# Reading a minibinder's interface with a bacterial four-helix bundle

The surface this minibinder covers belongs to a bacterial four-helix bundle protein, and it is assembled from both ends of that protein's chain. Helical stretches near the two termini lie together, edged by short loops, and present a mixture of charged, polar and hydrophobic side chains.

Target sequence: MMAKFRFQDLLIWQRAIVVGNKLIDISEKLEEIKKFRFAEQLRVAALSVSNNIAEGSGSNSTADFRRFLNFAHRSVFENANIILVLNLRLLVSDKDLADLLEDLDILARMISSFSKSLK

Starting binder, 73 residues: DAFEEMAVSKLRELAEKYNSGEISEEEAKDWLKLYLGPSIDDQEFLNEVLDLFRKMDLKAALRLILRTAFGIN

Structure prediction before any mutation:
Amino acid sequence: MMAKFRFQDLLIWQRAIVVGNKLIDISEKLEEIKKFRFAEQLRVAALSVSNNIAEGSGSNSTADFRRFLNFAHRSVFENANIILVLNLRLLVSDKDLADLLEDLDILARMISSFSKSLK
Amino acid sequence: DAFEEMAVSKLRELAEKYNSGEISEEEAKDWLKLYLGPSIDDQEFLNEVLDLFRKMDLKAALRLILRTAFGIN
């Protein structure tokens, strides 16, 4: 049985990696059409959400954990901005935009609620 | 839905341990607080989740969790 990290038991982390994978799928499509700068920017932003949750879960204090959750929350907003820009550039369809914005909105609210729960 | 599958799988692991007696009610509630957020001290809510665990209705447990702890439908 493989070692398990505590962040694997966080619902916010589970949501973040699913949403992140959808964004990474888009980054791969961007690479296929040679939009390399956009693809790299999106991939970094997509991973940033779950990375910050995971890193924060290793913190020794709730204050430090909450600081990383704030970074994760802000990274959700960065992802929303990027996909809005991609849609304006006709690189993300209106349907994919709507679906992704809903996913990101839910994720942001979940991260915020979890962070507030850390008394 | 990949998120639902992952979340239900996690809840199933916990429910199986709770139902088998491998973990106590208190231990199951402590895990739920880690999973959802430590300020979740609503015993009625936690007991409702555990009732769904006993029924192995993990999709209902997930929906209750999302609605109650996160305000998500």
């Amino acid at each position: 049985m493989m070692a398990k990290f505590r962040f694997q038991d966080l619902l916010i982390w589970q949501r973040a990696i699913v949403v992140g994978n959808k964004l990474i799928d888009i980054s791969e499509k961007l690479e296929e059409i040679k939009k390399f700068r956009f693809a790299e920017q999106l991939r970094v932003a997509a991973l940033s959400v779950s990375n910050n949750i995971a890193e924060g879960s290793g913190s020794n204090s709730t204050a430090d954990f909450r600081r990383f959750l704030n970074f994760a929350h802000r990274s959700v907003f960065e992802n929303a901005n990027i996909i809005l820009v991609l849609n304006l550039r006709l690189l993300v369809s209106d349907k994919d935009l709507a679906d992704l914005l809903e996913d990101l909105d839910i994720l942001a609210r979940m991260i915020s609620s979890f962070s507030k729960s850390l008394k | 839905d990949a998120f639902e599958e992952m979340a239900v799988s996690k809840l199933r692991e916990l429910a199986e341990k709770y139902n088998s007696g491998e973990i106590s009610e208190e231990e199951a509630k402590d895990w739920l607080k880690l999973y959802l957020g430590p300020s979740i001290d609503d015993q009625e809510f936690l007991n409702e989740v555990l009732d769904l665990f006993r029924k192995m209705d993990l999709k209902a447990a997930l929906r209750l969790i999302l609605r109650t702890a996160f305000g998500i439908n």

Every structure and outcome here is computed rather than measured. Each mutant makes one substitution in the working design, meaning the best binder so far, and is compared with it.

## 1. Y35R

Binder Y35, on helix 2, lies against target D9, L10, L11 and Q14, hydrogen bonding to Q14 and, backbone to backbone, to L11. After Y35R, the binder is predicted to show a large gain in affinity over the starting design.

The arginine gives up most of those contacts but stays against target D9 and forms a salt bridge with it. Elsewhere, binder L62 and L66 meet target L11 and M110 respectively, while binder F70 leaves target S113. A good match between guanidinium and carboxylate probably outweighs the losses. Y35R joins the working design.

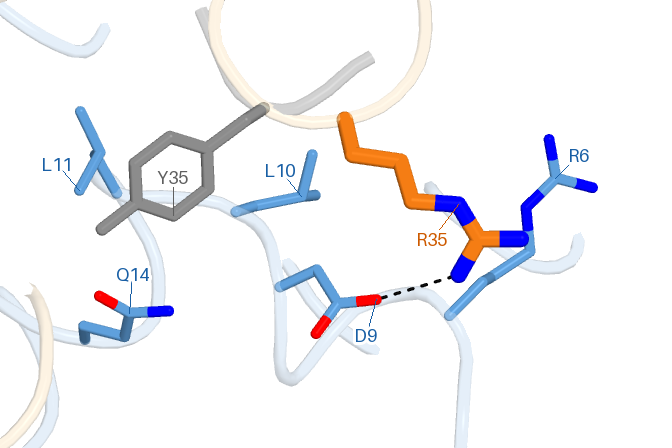
Y35R beside target R6, D9, L10, L11 and Q14, with the old side chain gray, the new one orange and target residues blue. Only one of the repeated predictions is pictured each time, with dashes for its possible hydrogen bonds; the description keeps to bonds found in a majority of the models.

## 2. F70V

On binder helix 4, F70 rests on target L11 and M110. With F70V, the mutant is modelled as a far looser binder than the working design.

No reliable bound arrangement emerges, so the valine's contacts are unknown. Its short side chain likely cannot cover the hydrophobic patch that the ring spans. F70 stays.

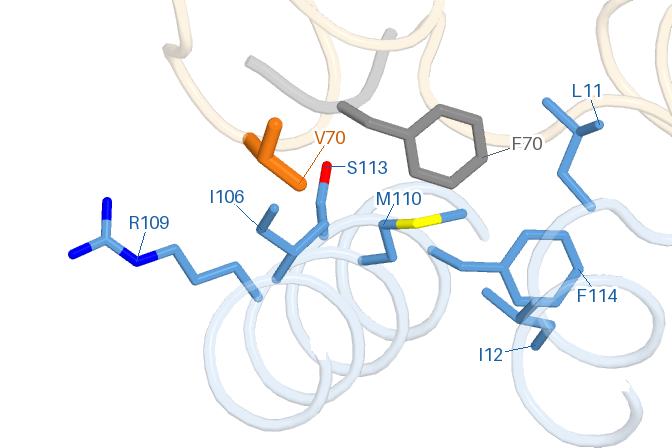
F70V among target residues including L11, M110 and F114.

## 3. W31E

Binder W31, on helix 2, leans against target D9. For W31E, predicted binding is much higher.

The glutamate forms a salt bridge with target R6, though it also sits near the negative charge of target D9. A carboxylate may suit this charged edge better than a bulky indole does, despite some repulsion. W31E is carried forward alongside Y35R.

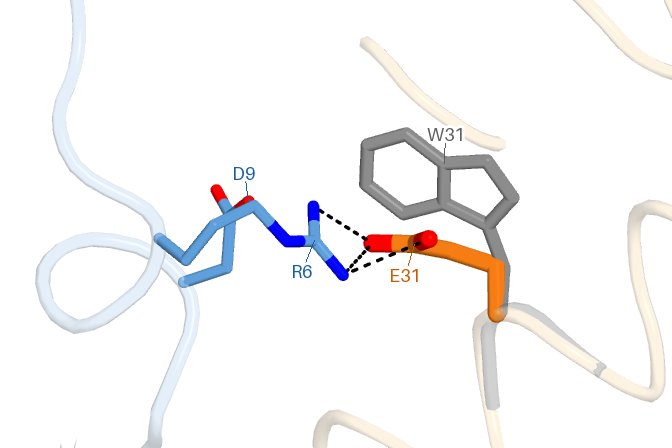
W31E with target R6 and D9.

## 4. L34R

Binder L34, also on helix 2, only grazes target R6, L10 and F114. After L34R, the computed affinity is about the same.

The arginine forms a salt bridge with target D9, lies against target R6 and hydrogen bonds to its backbone. It also brings positive charge close to that arginine, while binder E13 nears the negative target D9. Attraction and repulsion plausibly cancel, and L34 stays.

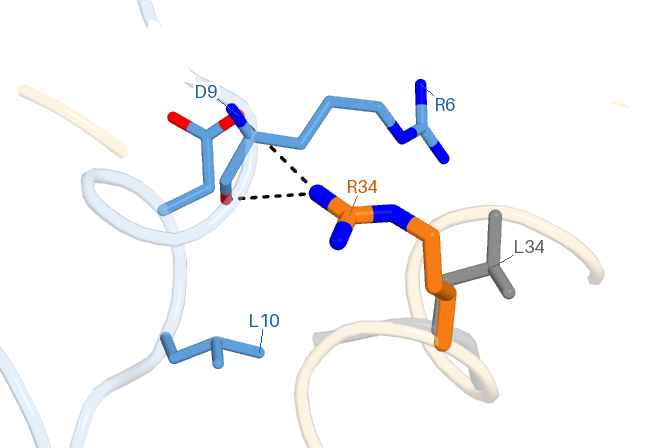
L34R with target R6, D9 and L10.

## 5. E31R

Binder E31 pairs with target R6 and sits close to target D9. Given E31R, predicted binding drops.

An arginine could in principle pair with the target's aspartate, but this one finds no lasting partner. Losing the acid near target R6 is the likely cost, and E31 remains.

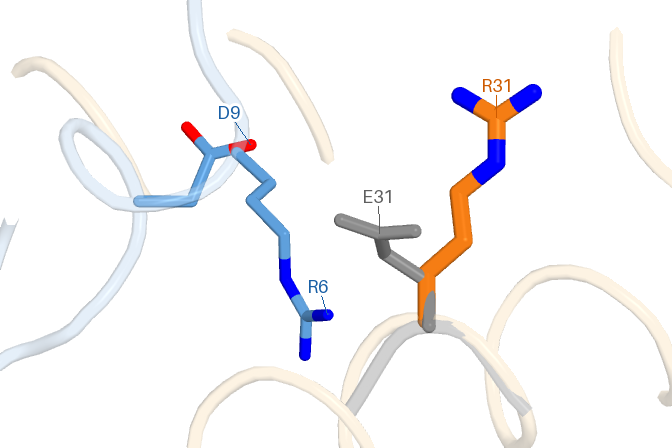
E31R near target R6 and D9.

## 6. R35K

Binder R35 lies against target D9 in a salt bridge. Carrying R35K, the modelled complex appears far less stable than that of the working design.

Lysine preserves both the packing and the salt bridge, but binder E31 loses its bridge to target R6. Positive charge alone seems insufficient: arginine's longer reach and flat tip may hold the neighboring charges in a better arrangement. R35 stays.

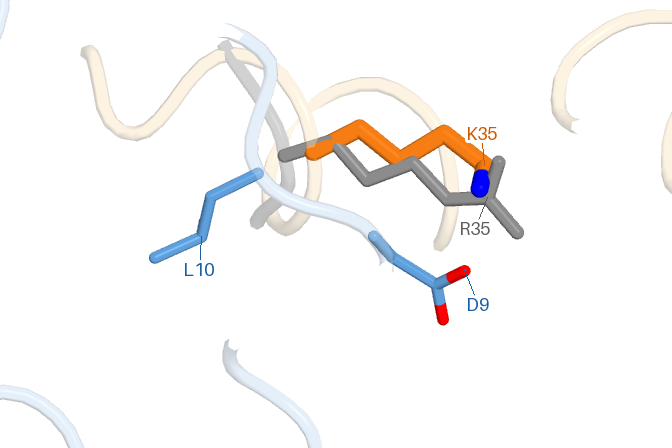
R35K beside target D9 and L10.

## 7. I65Y

Binder I65, on helix 4, just brushes target L11. After I65Y, the binder is expected to show a large loss in affinity.

The tyrosine has no consistent contact with the target. Binder F70 picks up target S113, and binder I72 loses target R109, suggesting that the larger ring disturbs how this end of the binder sits. I65 is kept.

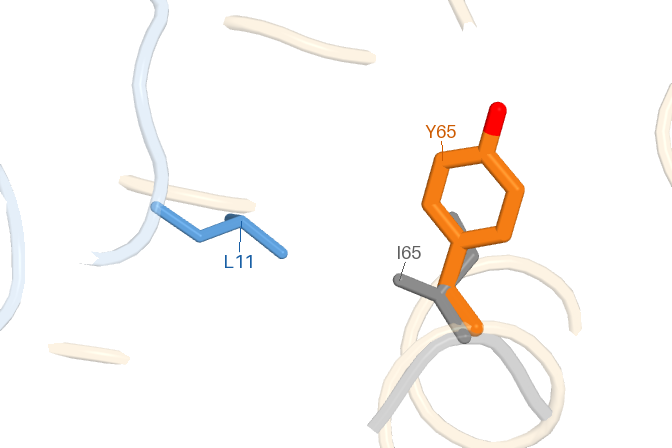
I65Y with target L11.

## 8. E31Y

Binder E31 has target R6 as its salt-bridge partner and target D9 as a like-charged neighbor. With E31Y, the mutant is predicted to be a much looser binder.

The tyrosine does not settle on the target, although binder F70 gains contact with target F114. Like tryptophan and arginine, it lacks the negative charge this position seems to favor. E31 stays.

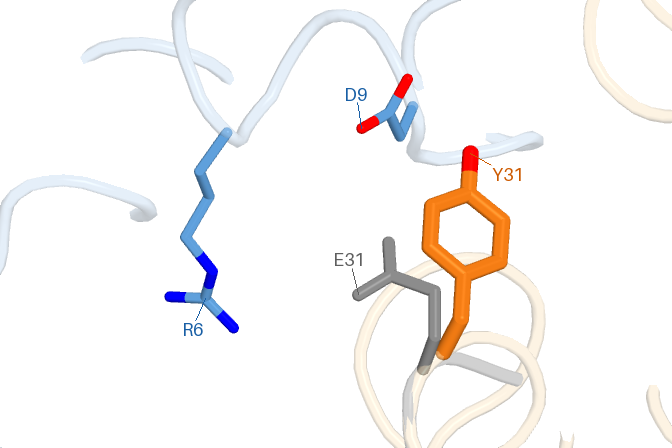
E31Y alongside target R6 and D9.

## 9. E13S

On binder helix 1, E13 forms a salt bridge with target K4. For E13S, computed binding is roughly steady.

Serine makes no persistent target contact, so the bridge appears to be worth little. That is common for ion pairs exposed to water, which competes for both charges. The working design is unchanged.

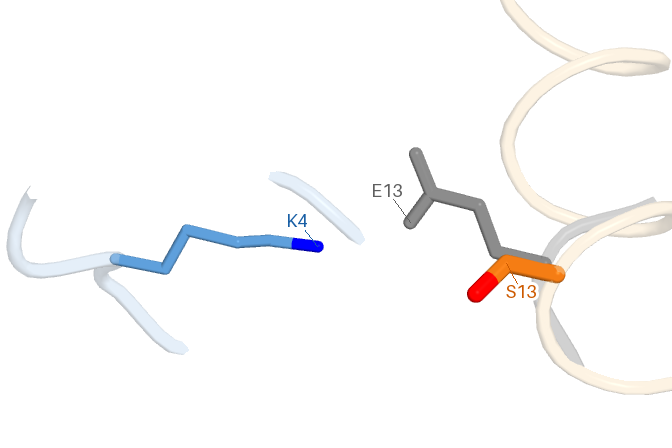
E13S with target K4.

## 10. E13D

E13D shortens the binder acid that pairs with target K4 by one carbon. After this substitution, the predicted affinity is essentially the same.

The aspartate scarcely reaches the lysine, which again suggests a dispensable salt bridge. E13 remains.

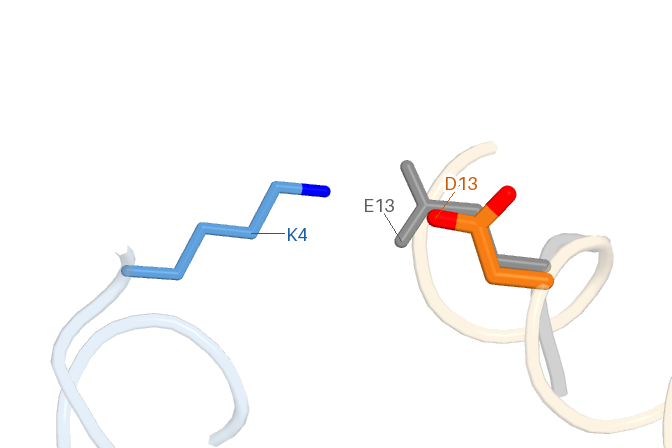
E13D near target K4.

## 11. L36I

Binder L36, on helix 2, sits against target L11. Given L36I, modelled binding rises.

Isoleucine keeps that contact. Binder P38 now meets target F114, while binder F3 and L62 ease off target L11. Branching closer to the backbone may seat the adjoining loop better on the target's C-terminal helix. L36I joins Y35R+W31E in the working design.

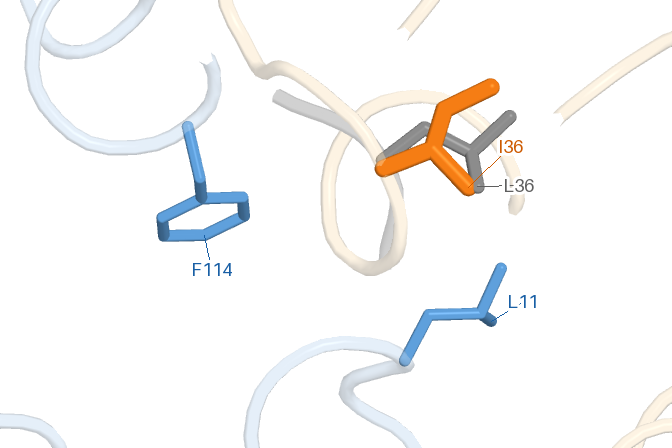
L36I with target L11 and F114.

## 12. L34R

With I36 in place, binder L34 lightly touches target L10 and F114. Carrying L34R, the predicted complex appears about as stable as that of the working design.

As in mutant 4, the arginine bridges to target D9, packs against target R6 and hydrogen bonds to its backbone. The same like-charge pairs arise too, probably offsetting those gains. L34 is kept.

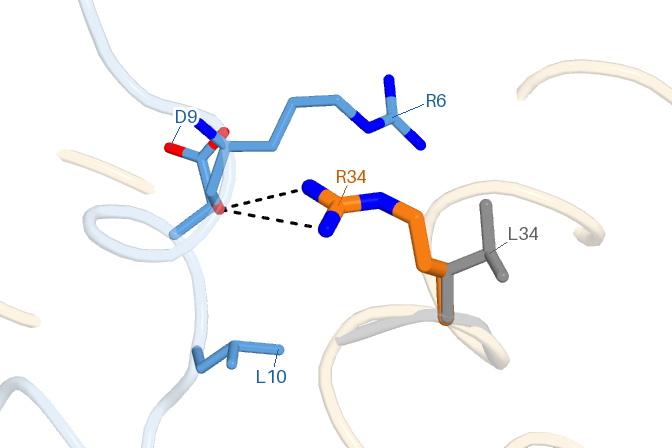
L34R beside target R6, D9 and L10.

## 13. L62M

Binder L62, on helix 4, now makes only glancing contact with target L11. After L62M, the binder is predicted to lose affinity.

Methionine packs against target L11 and binder F70 reaches target S113, but binder R35 loses its salt bridge to target D9. The added packing seems a poor trade for that pair, and L62 stays.

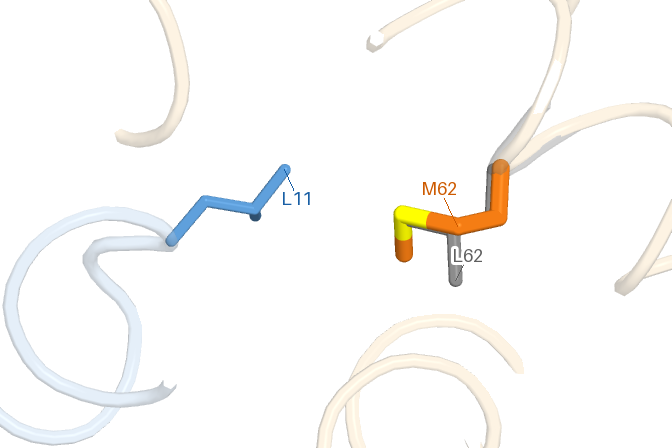
L62M with target L11.

## 14. K10T

Binder K10, on helix 1, rests on target Q8, close to the positive target K4. With K10T, the mutant is computed to be a looser binder.

Threonine hydrogen bonds to target Q14, and binder L62 regains target L11. However, binder P38 loses target F114, and binder E13 approaches the like-charged target D9. These indirect costs may outweigh the new bond. K10 remains.

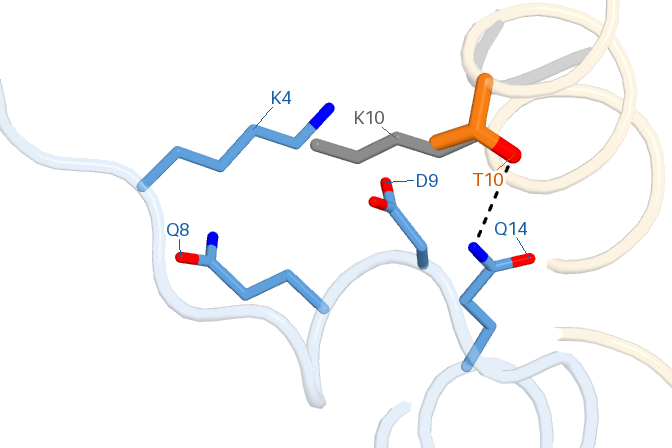
K10T among target K4, Q8, D9 and Q14.

## 15. K59Y

Binder K59, on helix 4, has no regular contact with the target. For K59Y, predicted binding holds about steady.

The tyrosine finds no partner either, presumably because the position lies away from the interface. The substitution is not carried forward.

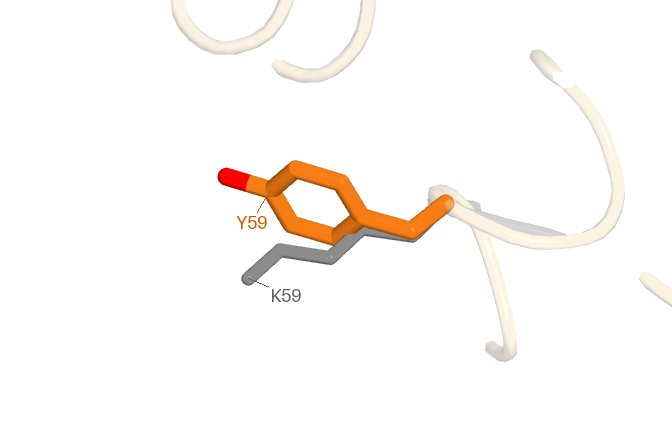
K59Y, with no target residue close enough to be drawn.

## 16. R35A

R35A trims the binder's salt-bridge partner for target D9 to a methyl group. After this substitution, the computed affinity is much lower.

The backbone hydrogen bond to target L11 returns, and binder E31 is no longer close to target D9. Neither change appears to compensate for the missing guanidinium, so R35 stays.

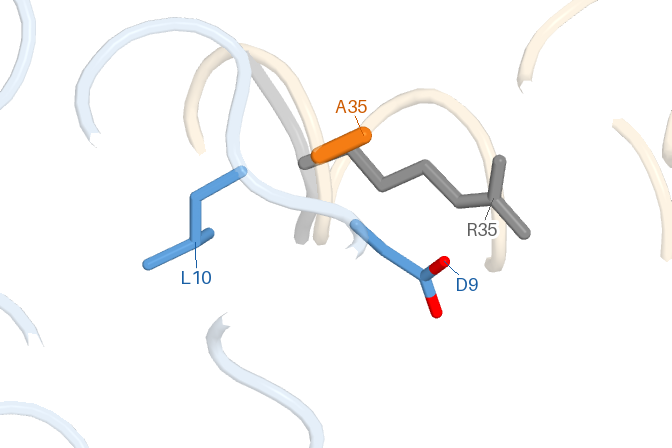
R35A with target D9 and L10.

## 17. L66Q

Binder L66, on helix 4, lies against target M110. Given L66Q, predicted binding drops.

Glutamine hydrogen bonds to target R15 instead. Since an amide already bonds well with water, this probably earns less than covering the hydrophobic methionine does. L66 is kept.

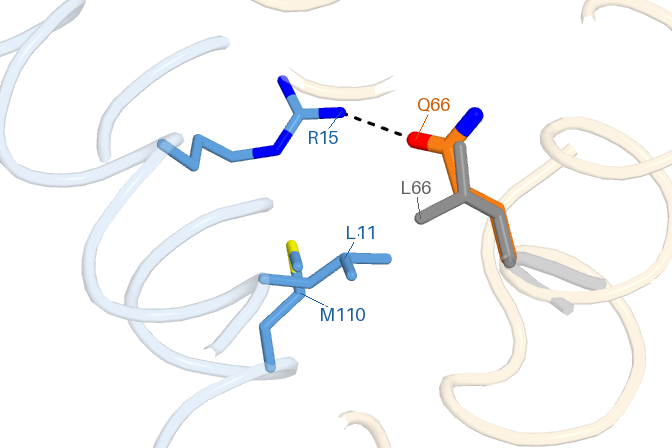
L66Q among target L11, R15 and M110.

## 18. R35L

Binder R35 offers target D9 both packing and an opposite charge. Carrying R35L, the modelled complex appears much less stable.

Leucine still touches target D9 and makes the backbone hydrogen bond to target L11, but cannot form a salt bridge. Binder S39 gains target K119, binder P38 loses target F114, and binder E31 draws away from target D9. Packing alone seems no replacement for arginine, which stays.

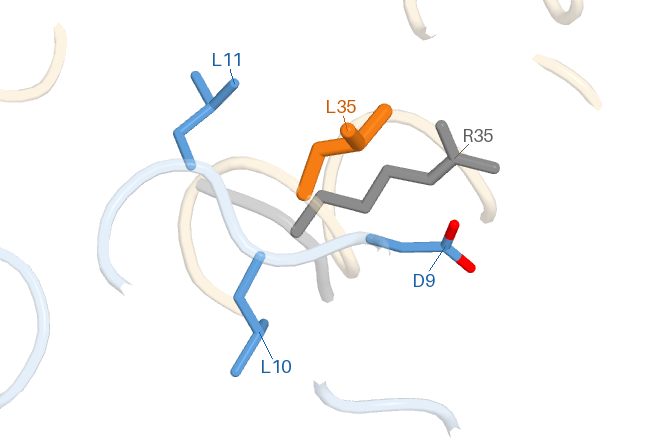
R35L beside target D9, L10 and L11.

## 19. F3M

Binder F3, on helix 1, spreads across target Q14, R15 and V18. After F3M, the binder is expected to show a loss in affinity.

Methionine keeps target R15 and V18 but lets go of Q14. Binder K10 reaches that glutamine and binder L62 meets target L11, yet a flexible chain probably covers this patch less well than a flat ring. F3 remains.

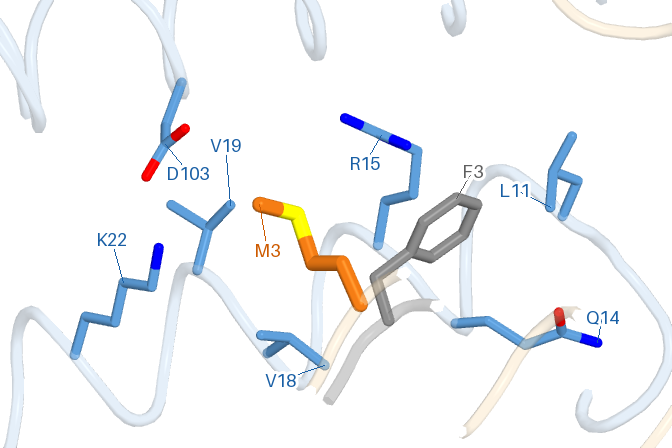
F3M among target residues including Q14, R15 and V18.

## The final design

The best design overall carries W31E+Y35R+L36I and is predicted to bind far better than the start, with a confidently modelled interface.

Final binder: DAFEEMAVSKLRELAEKYNSGEISEEEAKDELKLRIGPSIDDQEFLNEVLDLFRKMDLKAALRLILRTAFGIN

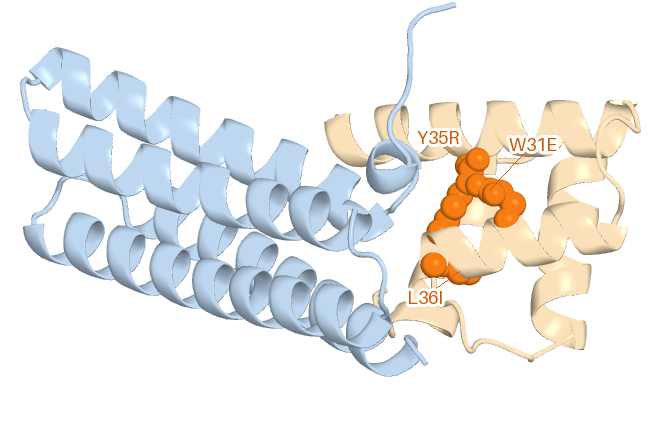
The whole final complex, with the target pale blue, the binder pale orange and the side chains of W31E+Y35R+L36I as orange spheres.

## What this target wants

At the target's charged N-terminal edge, the predictions favor arginine at binder position 35, paired with target D9. Tyrosine, lysine, alanine and leucine all fall far short. At binder position 31 they favor glutamate over tryptophan, tyrosine or arginine. Attraction to target R6 is a plausible reason, although that salt bridge is not a steady feature of the final model.

Over target L11 and M110, they favor hydrophobic side chains of particular shapes: binder I36, L66 and F70, flanked by L62 and I65. Binder F3 supplies a ring over target Q14, R15 and V18. In the loops, binder P38 and S39 cover the region around target S117, and binder I72 covers target I106, R109 and M110, though no mutant tests these positions.

Binder positions 13, 34 and 59 tolerate the substitutions tried, while position 10 does better with lysine than threonine. The predictions argue against shrinking binder F70, putting a bulky ring in place of binder I65, or trading hydrophobic cover for a hydrogen bond. They also argue against extra packing that costs the arginine its salt bridge to target D9.